The surface this binder covers is a patch of strands and neighbouring loops, with a mix of hydrophobic, polar and charged side chains, on a TrkA domain protein from Actinocatenispora sera. The binder is a nanobody, numbered sequentially along its chain rather than by an antibody scheme. All structures and binding outcomes here are predictions, with no experimental measurements behind them.

Target sequence: MHTTRTTVLGVGALYDCQTRDGHHLRVVSEHRGARQLILYAASDRHDAPEKLTVRLAADEADQLADLLRSGSLPDRVAALERRLAALASAERHT

Starting binder: QVQLQESGGGLVQAGGSLRLSCAASGNTSSINIIGWYRQAPGKEREFVAAIDWYGDTFYADSVKGRFTISRDNAKNTVYLQMNSLKPEDTAVYYCASDDGSYWGQGTQVTVSS

Computed backbone of the complex, before any changes:
């Protein structure tokens, strides 16, 4: 995926993503952690192509990121169990 | 390599309207977004509105519902329609590209009470 970052003073960062299949999506990362997700319709050369905009609170964006991450359920559970065991060991040594 | 020129400023009574223009020239295909910023005497420069080549718009809370940003790609020109003007809108208005790499010279807007 090809990604271009643009800083907009007073707003935040814009990330324009081009998928291998030619789809365009944008992520607006606002200074305080909210995100906008913008999906652009495949269109002719228009000044304002059709789009769908969704605004996510910071925690909603984290939840969506978790859903997009690949990995089998058993492998993700095993990784969590390893992290819990590491945290328990760190507590005993502090 | 990009030049930005503002026009349309002036003196207007409170409640009036003005339309600012930002004409872009030079290597304009490299510009992703054009924004309007303003600076009042003794104050820091502040964000007003921005528009990209896809037509996505961004506004400061202080101008939402009163100002409308638009773009004519054929003319490489961005417009700021300012309605219901207030004395606190008095400032020099600048257009700028992307992250502030290119700035215009500014146009004075004065709103009298």

Each design is compared with the parent, the best binder up to that point.

Is it worth making N32S in the binder's CDR1, with D56I and F58P in CDR2?

Prediction: Probably not; binding is expected to fall. Neither this design nor the starting binder can be placed reliably on the target, so the result is uncertain and contacts cannot explain it.

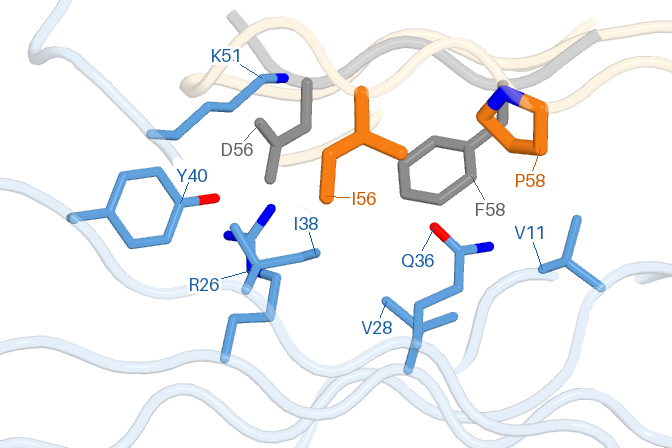
D56I and F58P near target R26, V28 and Y40, with old side chains gray, new ones orange and target residues blue. Throughout, dashed lines are the polar contacts of just the one model drawn; the discussion ignores those that don't recur across predictions.

Does F58V, together with D99L and G100D in CDR3, weaken or strengthen the binder's grip?

Prediction: The modelled grip weakens. The binding position remains unresolved, and no single substitution can be blamed.

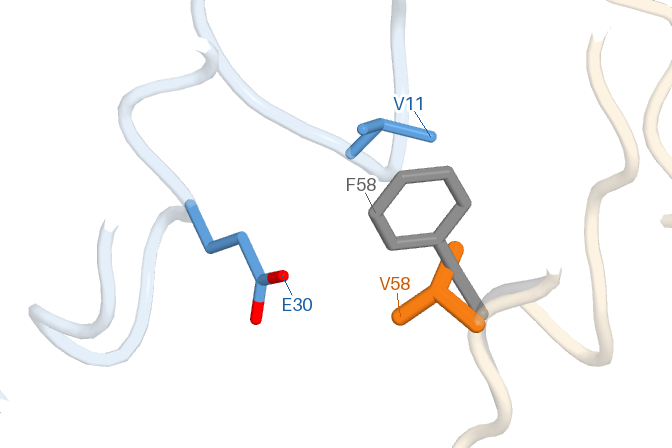
F58V near target V11 and E30, with the old binder laid onto the new pose.

Imagine the parent with D52E and F58I in CDR2 and G100Q in CDR3. How would its affinity compare?

Prediction: Lower computed affinity, again without a trustworthy arrangement to interpret.

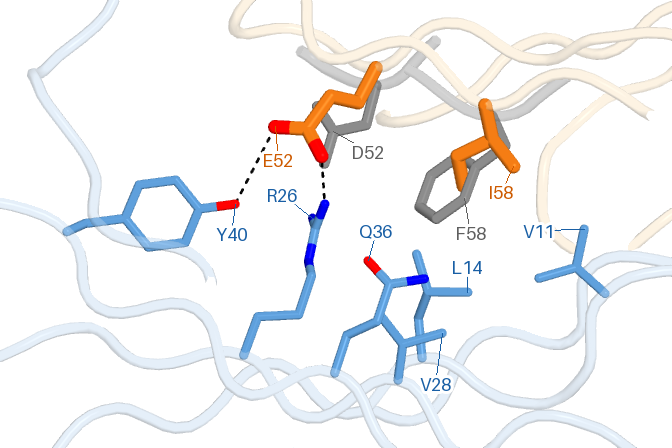
F58I and D52E near target V11, L14 and R26.

How does F58I alone alter the interaction?

Prediction: The modelled interaction is diminished. This tentatively favors the aromatic ring over a branched side chain, though the placement is still too uncertain to say why. The starting binder remains the parent.

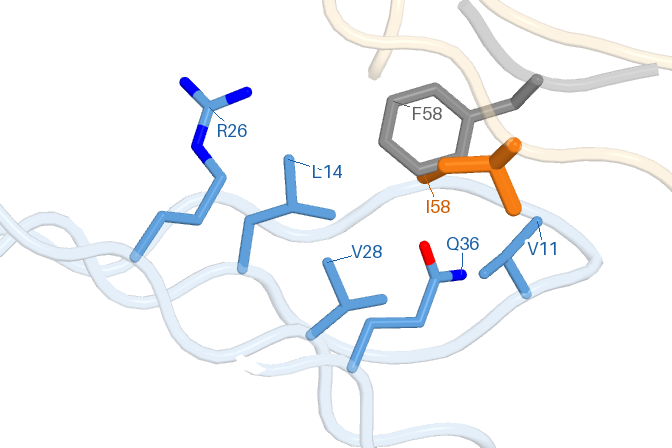
F58I near target V11, V28 and Q36.

Is D98N, in CDR3, worth making?

Prediction: Probably, yes; a gain is expected. The binder now settles into a defined position. Its N98 hydrogen-bonds to the backbone of target T7, rests against V8 and pairs backbone to backbone with L9. Asparagine keeps aspartate's shape but is neutral and can donate hydrogen bonds, which plausibly suits this uncharged stretch. This design becomes the parent.

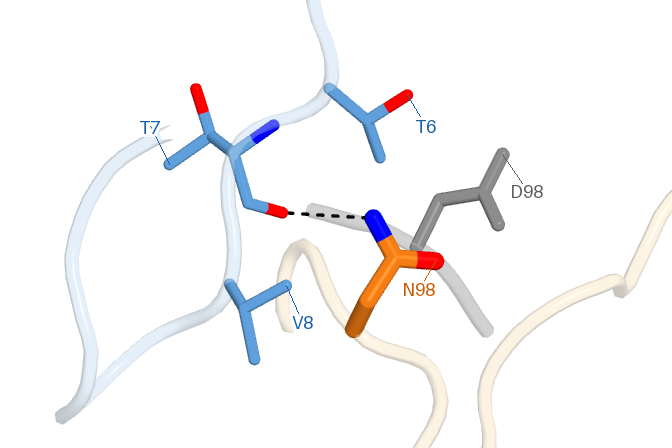
D98N beside target T6, T7 and V8.

Do N32K, D52T and W53D, spanning CDR1 and CDR2, loosen or tighten the grip?

Prediction: The computed grip is much tighter. Binder N32 and W53 had no consistent partners; now K32 forms a salt bridge with target D16, and D53 forms one with target R26. T52 hydrogen-bonds to R26 in place of the salt bridge from D52, and binder Y54 settles against R26, Y40 and P49.

Better charge matching probably outweighs the costs: K32 lies near the like-charged R26, binder F58 leaves L14, and N98 loses its T7 and V8 contacts. This design cannot divide the credit among the substitutions, and all three are carried forward.

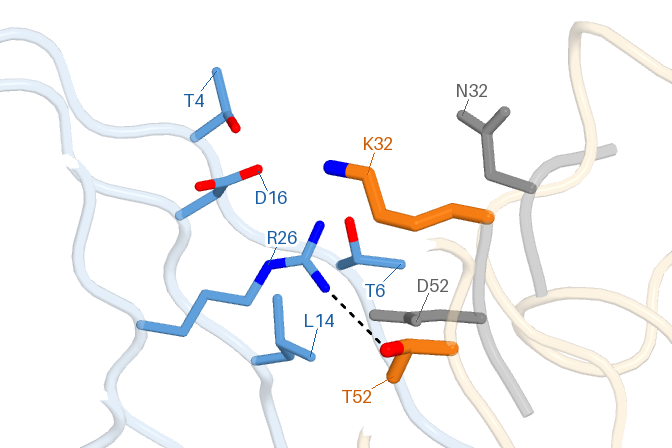
N32K and D52T near target T6, D16 and R26.

Suppose the only difference from the parent is I33A, in CDR1. How would affinity compare?

Prediction: Higher modelled affinity. Isoleucine touched target T6 and V8, while alanine touches only V8. Binder D99 loses its packing against T7, but N98 recovers its T7 hydrogen bond and V8 contact. The smaller side chain may give CDR3 room to seat itself. A33 joins the parent.

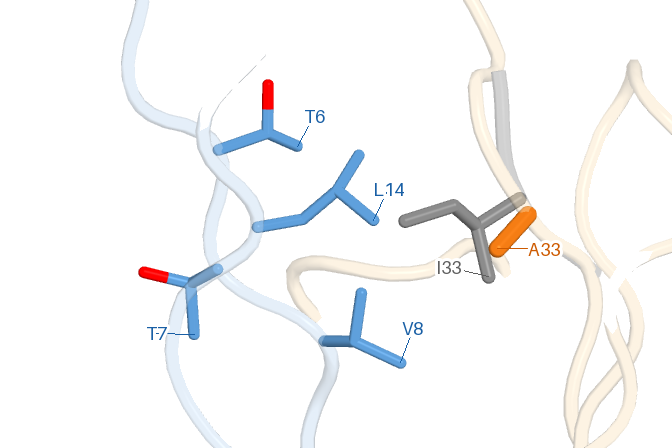
I33A near target T6, V8 and L14.

What does N98H do to the interaction?

Prediction: Binding is expected to stay about the same. Histidine gives up the hydrogen bond to target T7, but keeps V8 and the L9 backbone pairing and adds contact with T6. Binder Y54 also gains a backbone hydrogen bond to K51. These trades seem to balance, so the parent keeps N98.

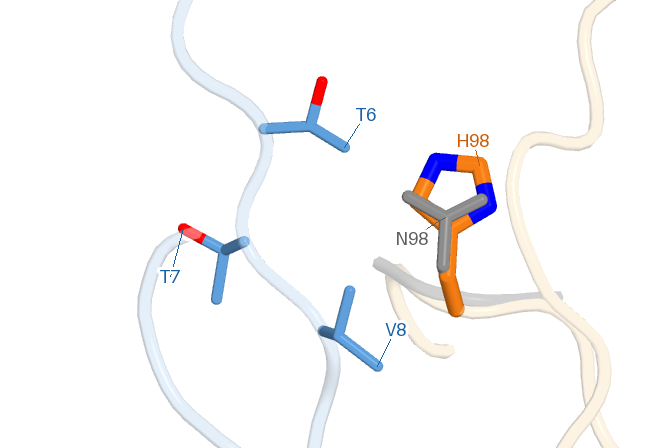
N98H beside target T6, T7 and V8.

Would Y54S and F58Y in CDR2, with D99S in CDR3, be worthwhile?

Prediction: Probably not; weaker binding is expected. The Y54 ring lay against target H24, R26, Y40, H46 and P49. Serine hydrogen-bonds to R26, Y40 and K51 but loses most of that packing. Y58 gains a hydrogen bond to Q36 and leaves V28, while S99 engages T7 more closely than aspartate did.

Elsewhere, binder T52 and D56 lose their bonds to R26. The new polar contacts apparently fail to cover the losses, though no one substitution is isolated.

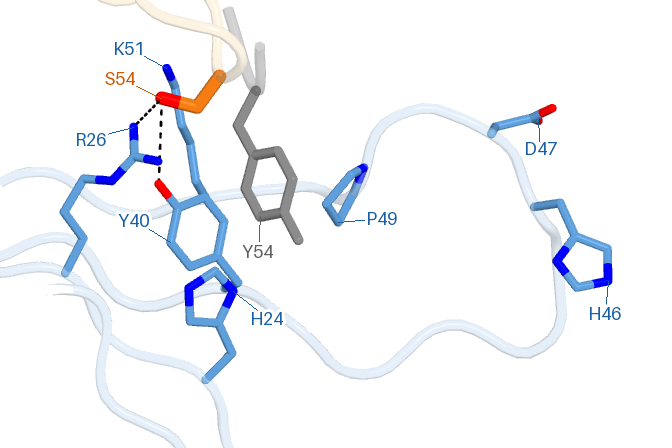
Y54S among target H24, R26, Y40, H46 and P49.

Does Y54F weaken or strengthen the grip?

Prediction: Neither; the modelled grip is essentially unchanged. Phenylalanine touches the same target residues and adds a backbone hydrogen bond to K51, suggesting that the hydroxyl is dispensable as long as the ring stays. The parent retains Y54.

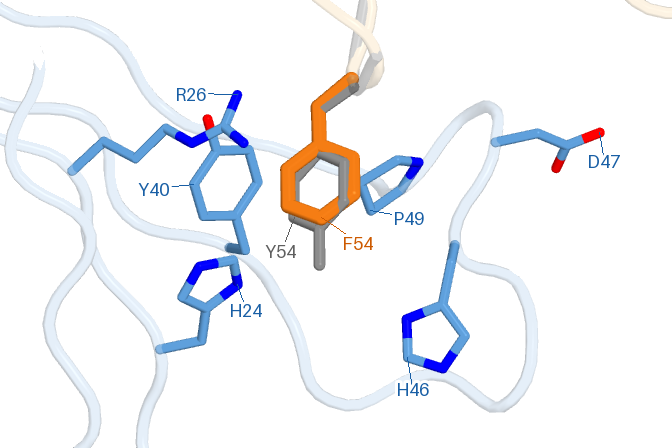
Y54F among target H24, R26, Y40, H46 and P49.

Picture the parent carrying D53Q. Where would its affinity stand?

Prediction: Lower computed affinity. The salt bridge to target R26 becomes a neutral hydrogen bond, and binder A33 slips from V8. Although K32 no longer sits close to R26, polarity alone seems a poor replacement for negative charge.

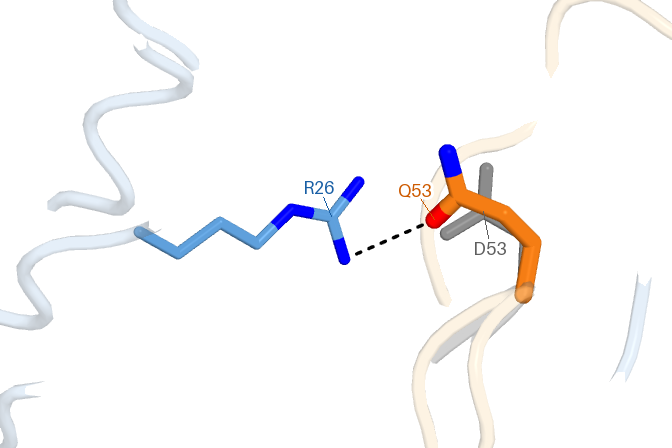
D53Q beside target R26.

How does D53R change the interaction?

Prediction: The modelled interaction is greatly diminished. Arginine finds no lasting partner where aspartate paired with target R26, probably because the positive charges repel. Binder K32 also loses D16, and A33 loses V8, so the disruption reaches CDR1.

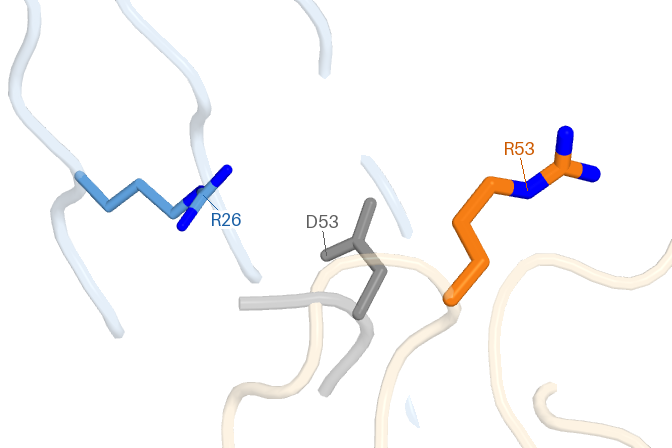
D53R with target R26.

Is it worth combining G55K and D56L in CDR2 with N98Y in CDR3?

Prediction: Probably not; binding is expected to fall sharply. K55 keeps glycine's backbone bond to target K51 and adds contacts with D47. Leucine keeps D56's contact with I38 but cannot replace its salt bridges to R26 and K51 or its hydrogen bond to Y40.

Y98 trades the T7 bond for contact with T6, as the tolerated histidine did. That makes the loss of D56 a likely cause, although the substitutions are not separated.

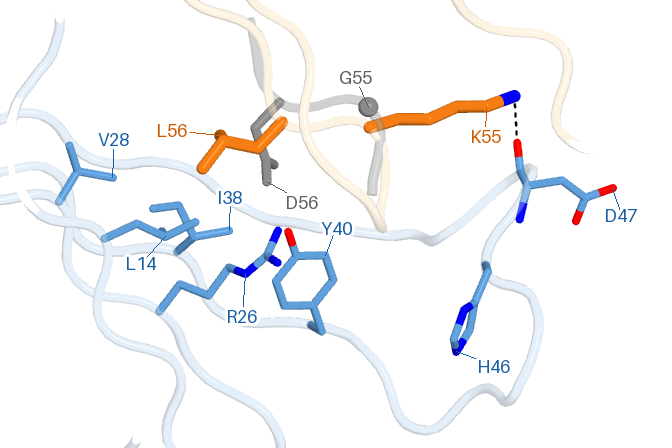
D56L and G55K near target R26, I38, Y40 and D47.

Does G100R give a weaker or a stronger grip?

Prediction: A weaker one in the model. Glycine only grazed target L9, and arginine leans against it, but binder N98 loses its hydrogen bonds to the T7 and L9 backbone. The added bulk may displace CDR3 from the strand.

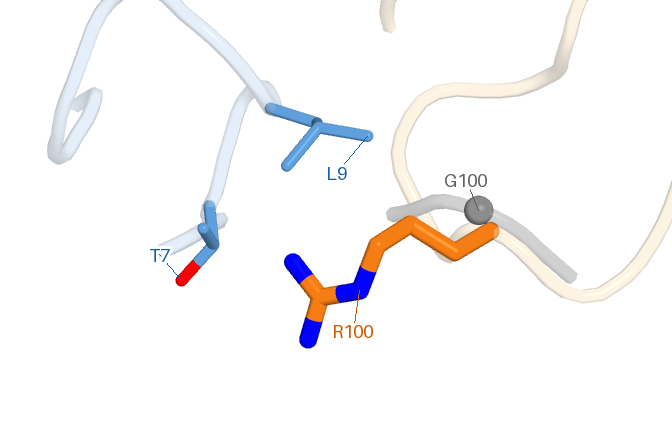
G100R near target T7 and L9.

Imagine restoring the original tryptophan with D53W. How would affinity compare with the parent's?

Prediction: Much lower computed affinity. Tryptophan makes no stable contact in place of the salt bridge to target R26, and the K32 link to D16 and A33 contact with V8 vanish too. This reversal supports D53 as a major contributor to the earlier three-substitution gain.

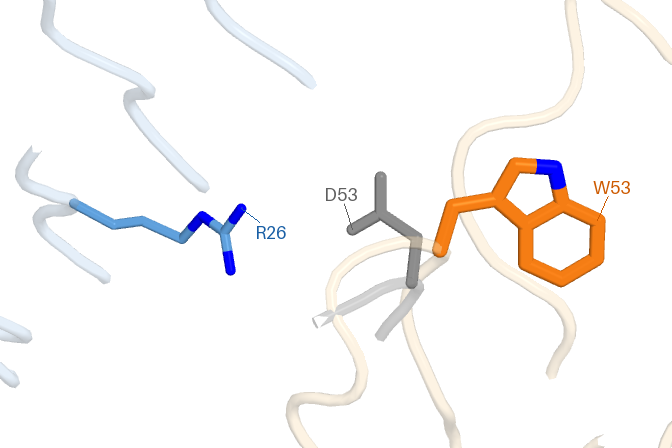
D53W with target R26.

What effect does N98R have on the interaction?

Prediction: The modelled interaction is much weaker. Arginine keeps the backbone pairing with target L9 and touches T6, but loses both the T7 bond and the V8 contact. Since histidine also lacked the T7 bond, the likelier problems are leaving V8 and placing a long, charged side chain here.

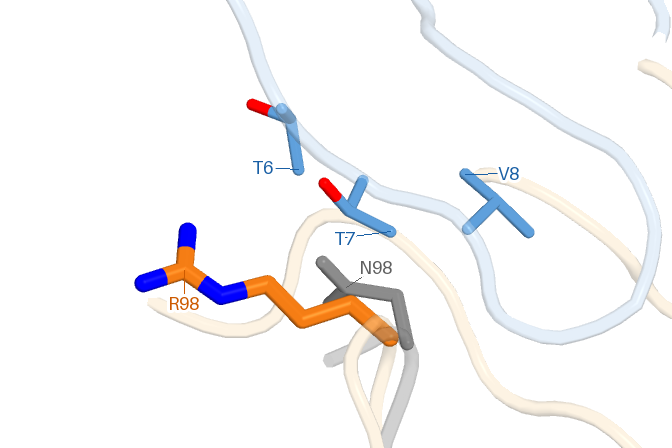
N98R near target T6, T7 and V8.

Is going back to aspartate with T52D worthwhile?

Prediction: Probably not; a drop in binding is expected. The hydrogen bond to target R26 becomes a salt bridge and binder F58 regains L14, yet K32 loses D16 and A33 loses V8. Another acid alongside D53 and D56 may shift the loops at CDR1's expense.

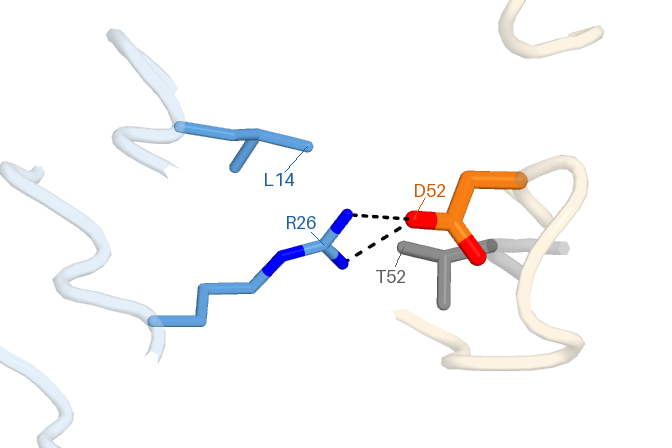
T52D near target L14 and R26.

The best design overall carries N32K, I33A, D52T, W53D and D98N. It is predicted to bind far better than the starting binder, with moderate confidence in the modelled interface.

Final binder: QVQLQESGGGLVQAGGSLRLSCAASGNTSSIKAIGWYRQAPGKEREFVAAITDYGDTFYADSVKGRFTISRDNAKNTVYLQMNSLKPEDTAVYYCASNDGSYWGQGTQVTVSS

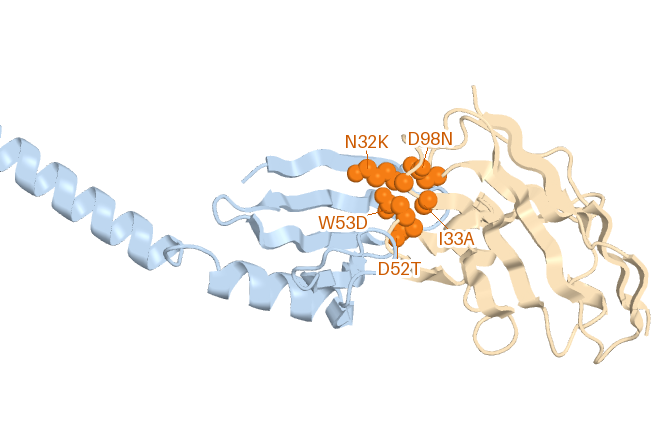
The final complex, with the target pale blue, the binder pale orange and side chains that differ from the start as orange spheres.

Against this target, the predictions favor a binder whose CDR2 surrounds target R26: an acid at 53, a neutral threonine at 52 and probably an acid at 56, which also reaches K51 and Y40. Binder K32 pairs with target D16. Tyrosine or phenylalanine suits position 54, against the patch around Y40 and P49, while F58 covers V11, V28 and Q36.

Along target T7 to L9, the predictions favor a small residue at binder 33, asparagine or histidine at 98 and glycine at 100. Binder framework residues Y37, F47 and W103 cover L9 to V11, and N73 meets D47, though none of these four is varied. They disfavor losing the negative charge at 53, adding one at 52, placing aspartate or arginine at 98, and putting arginine at 100.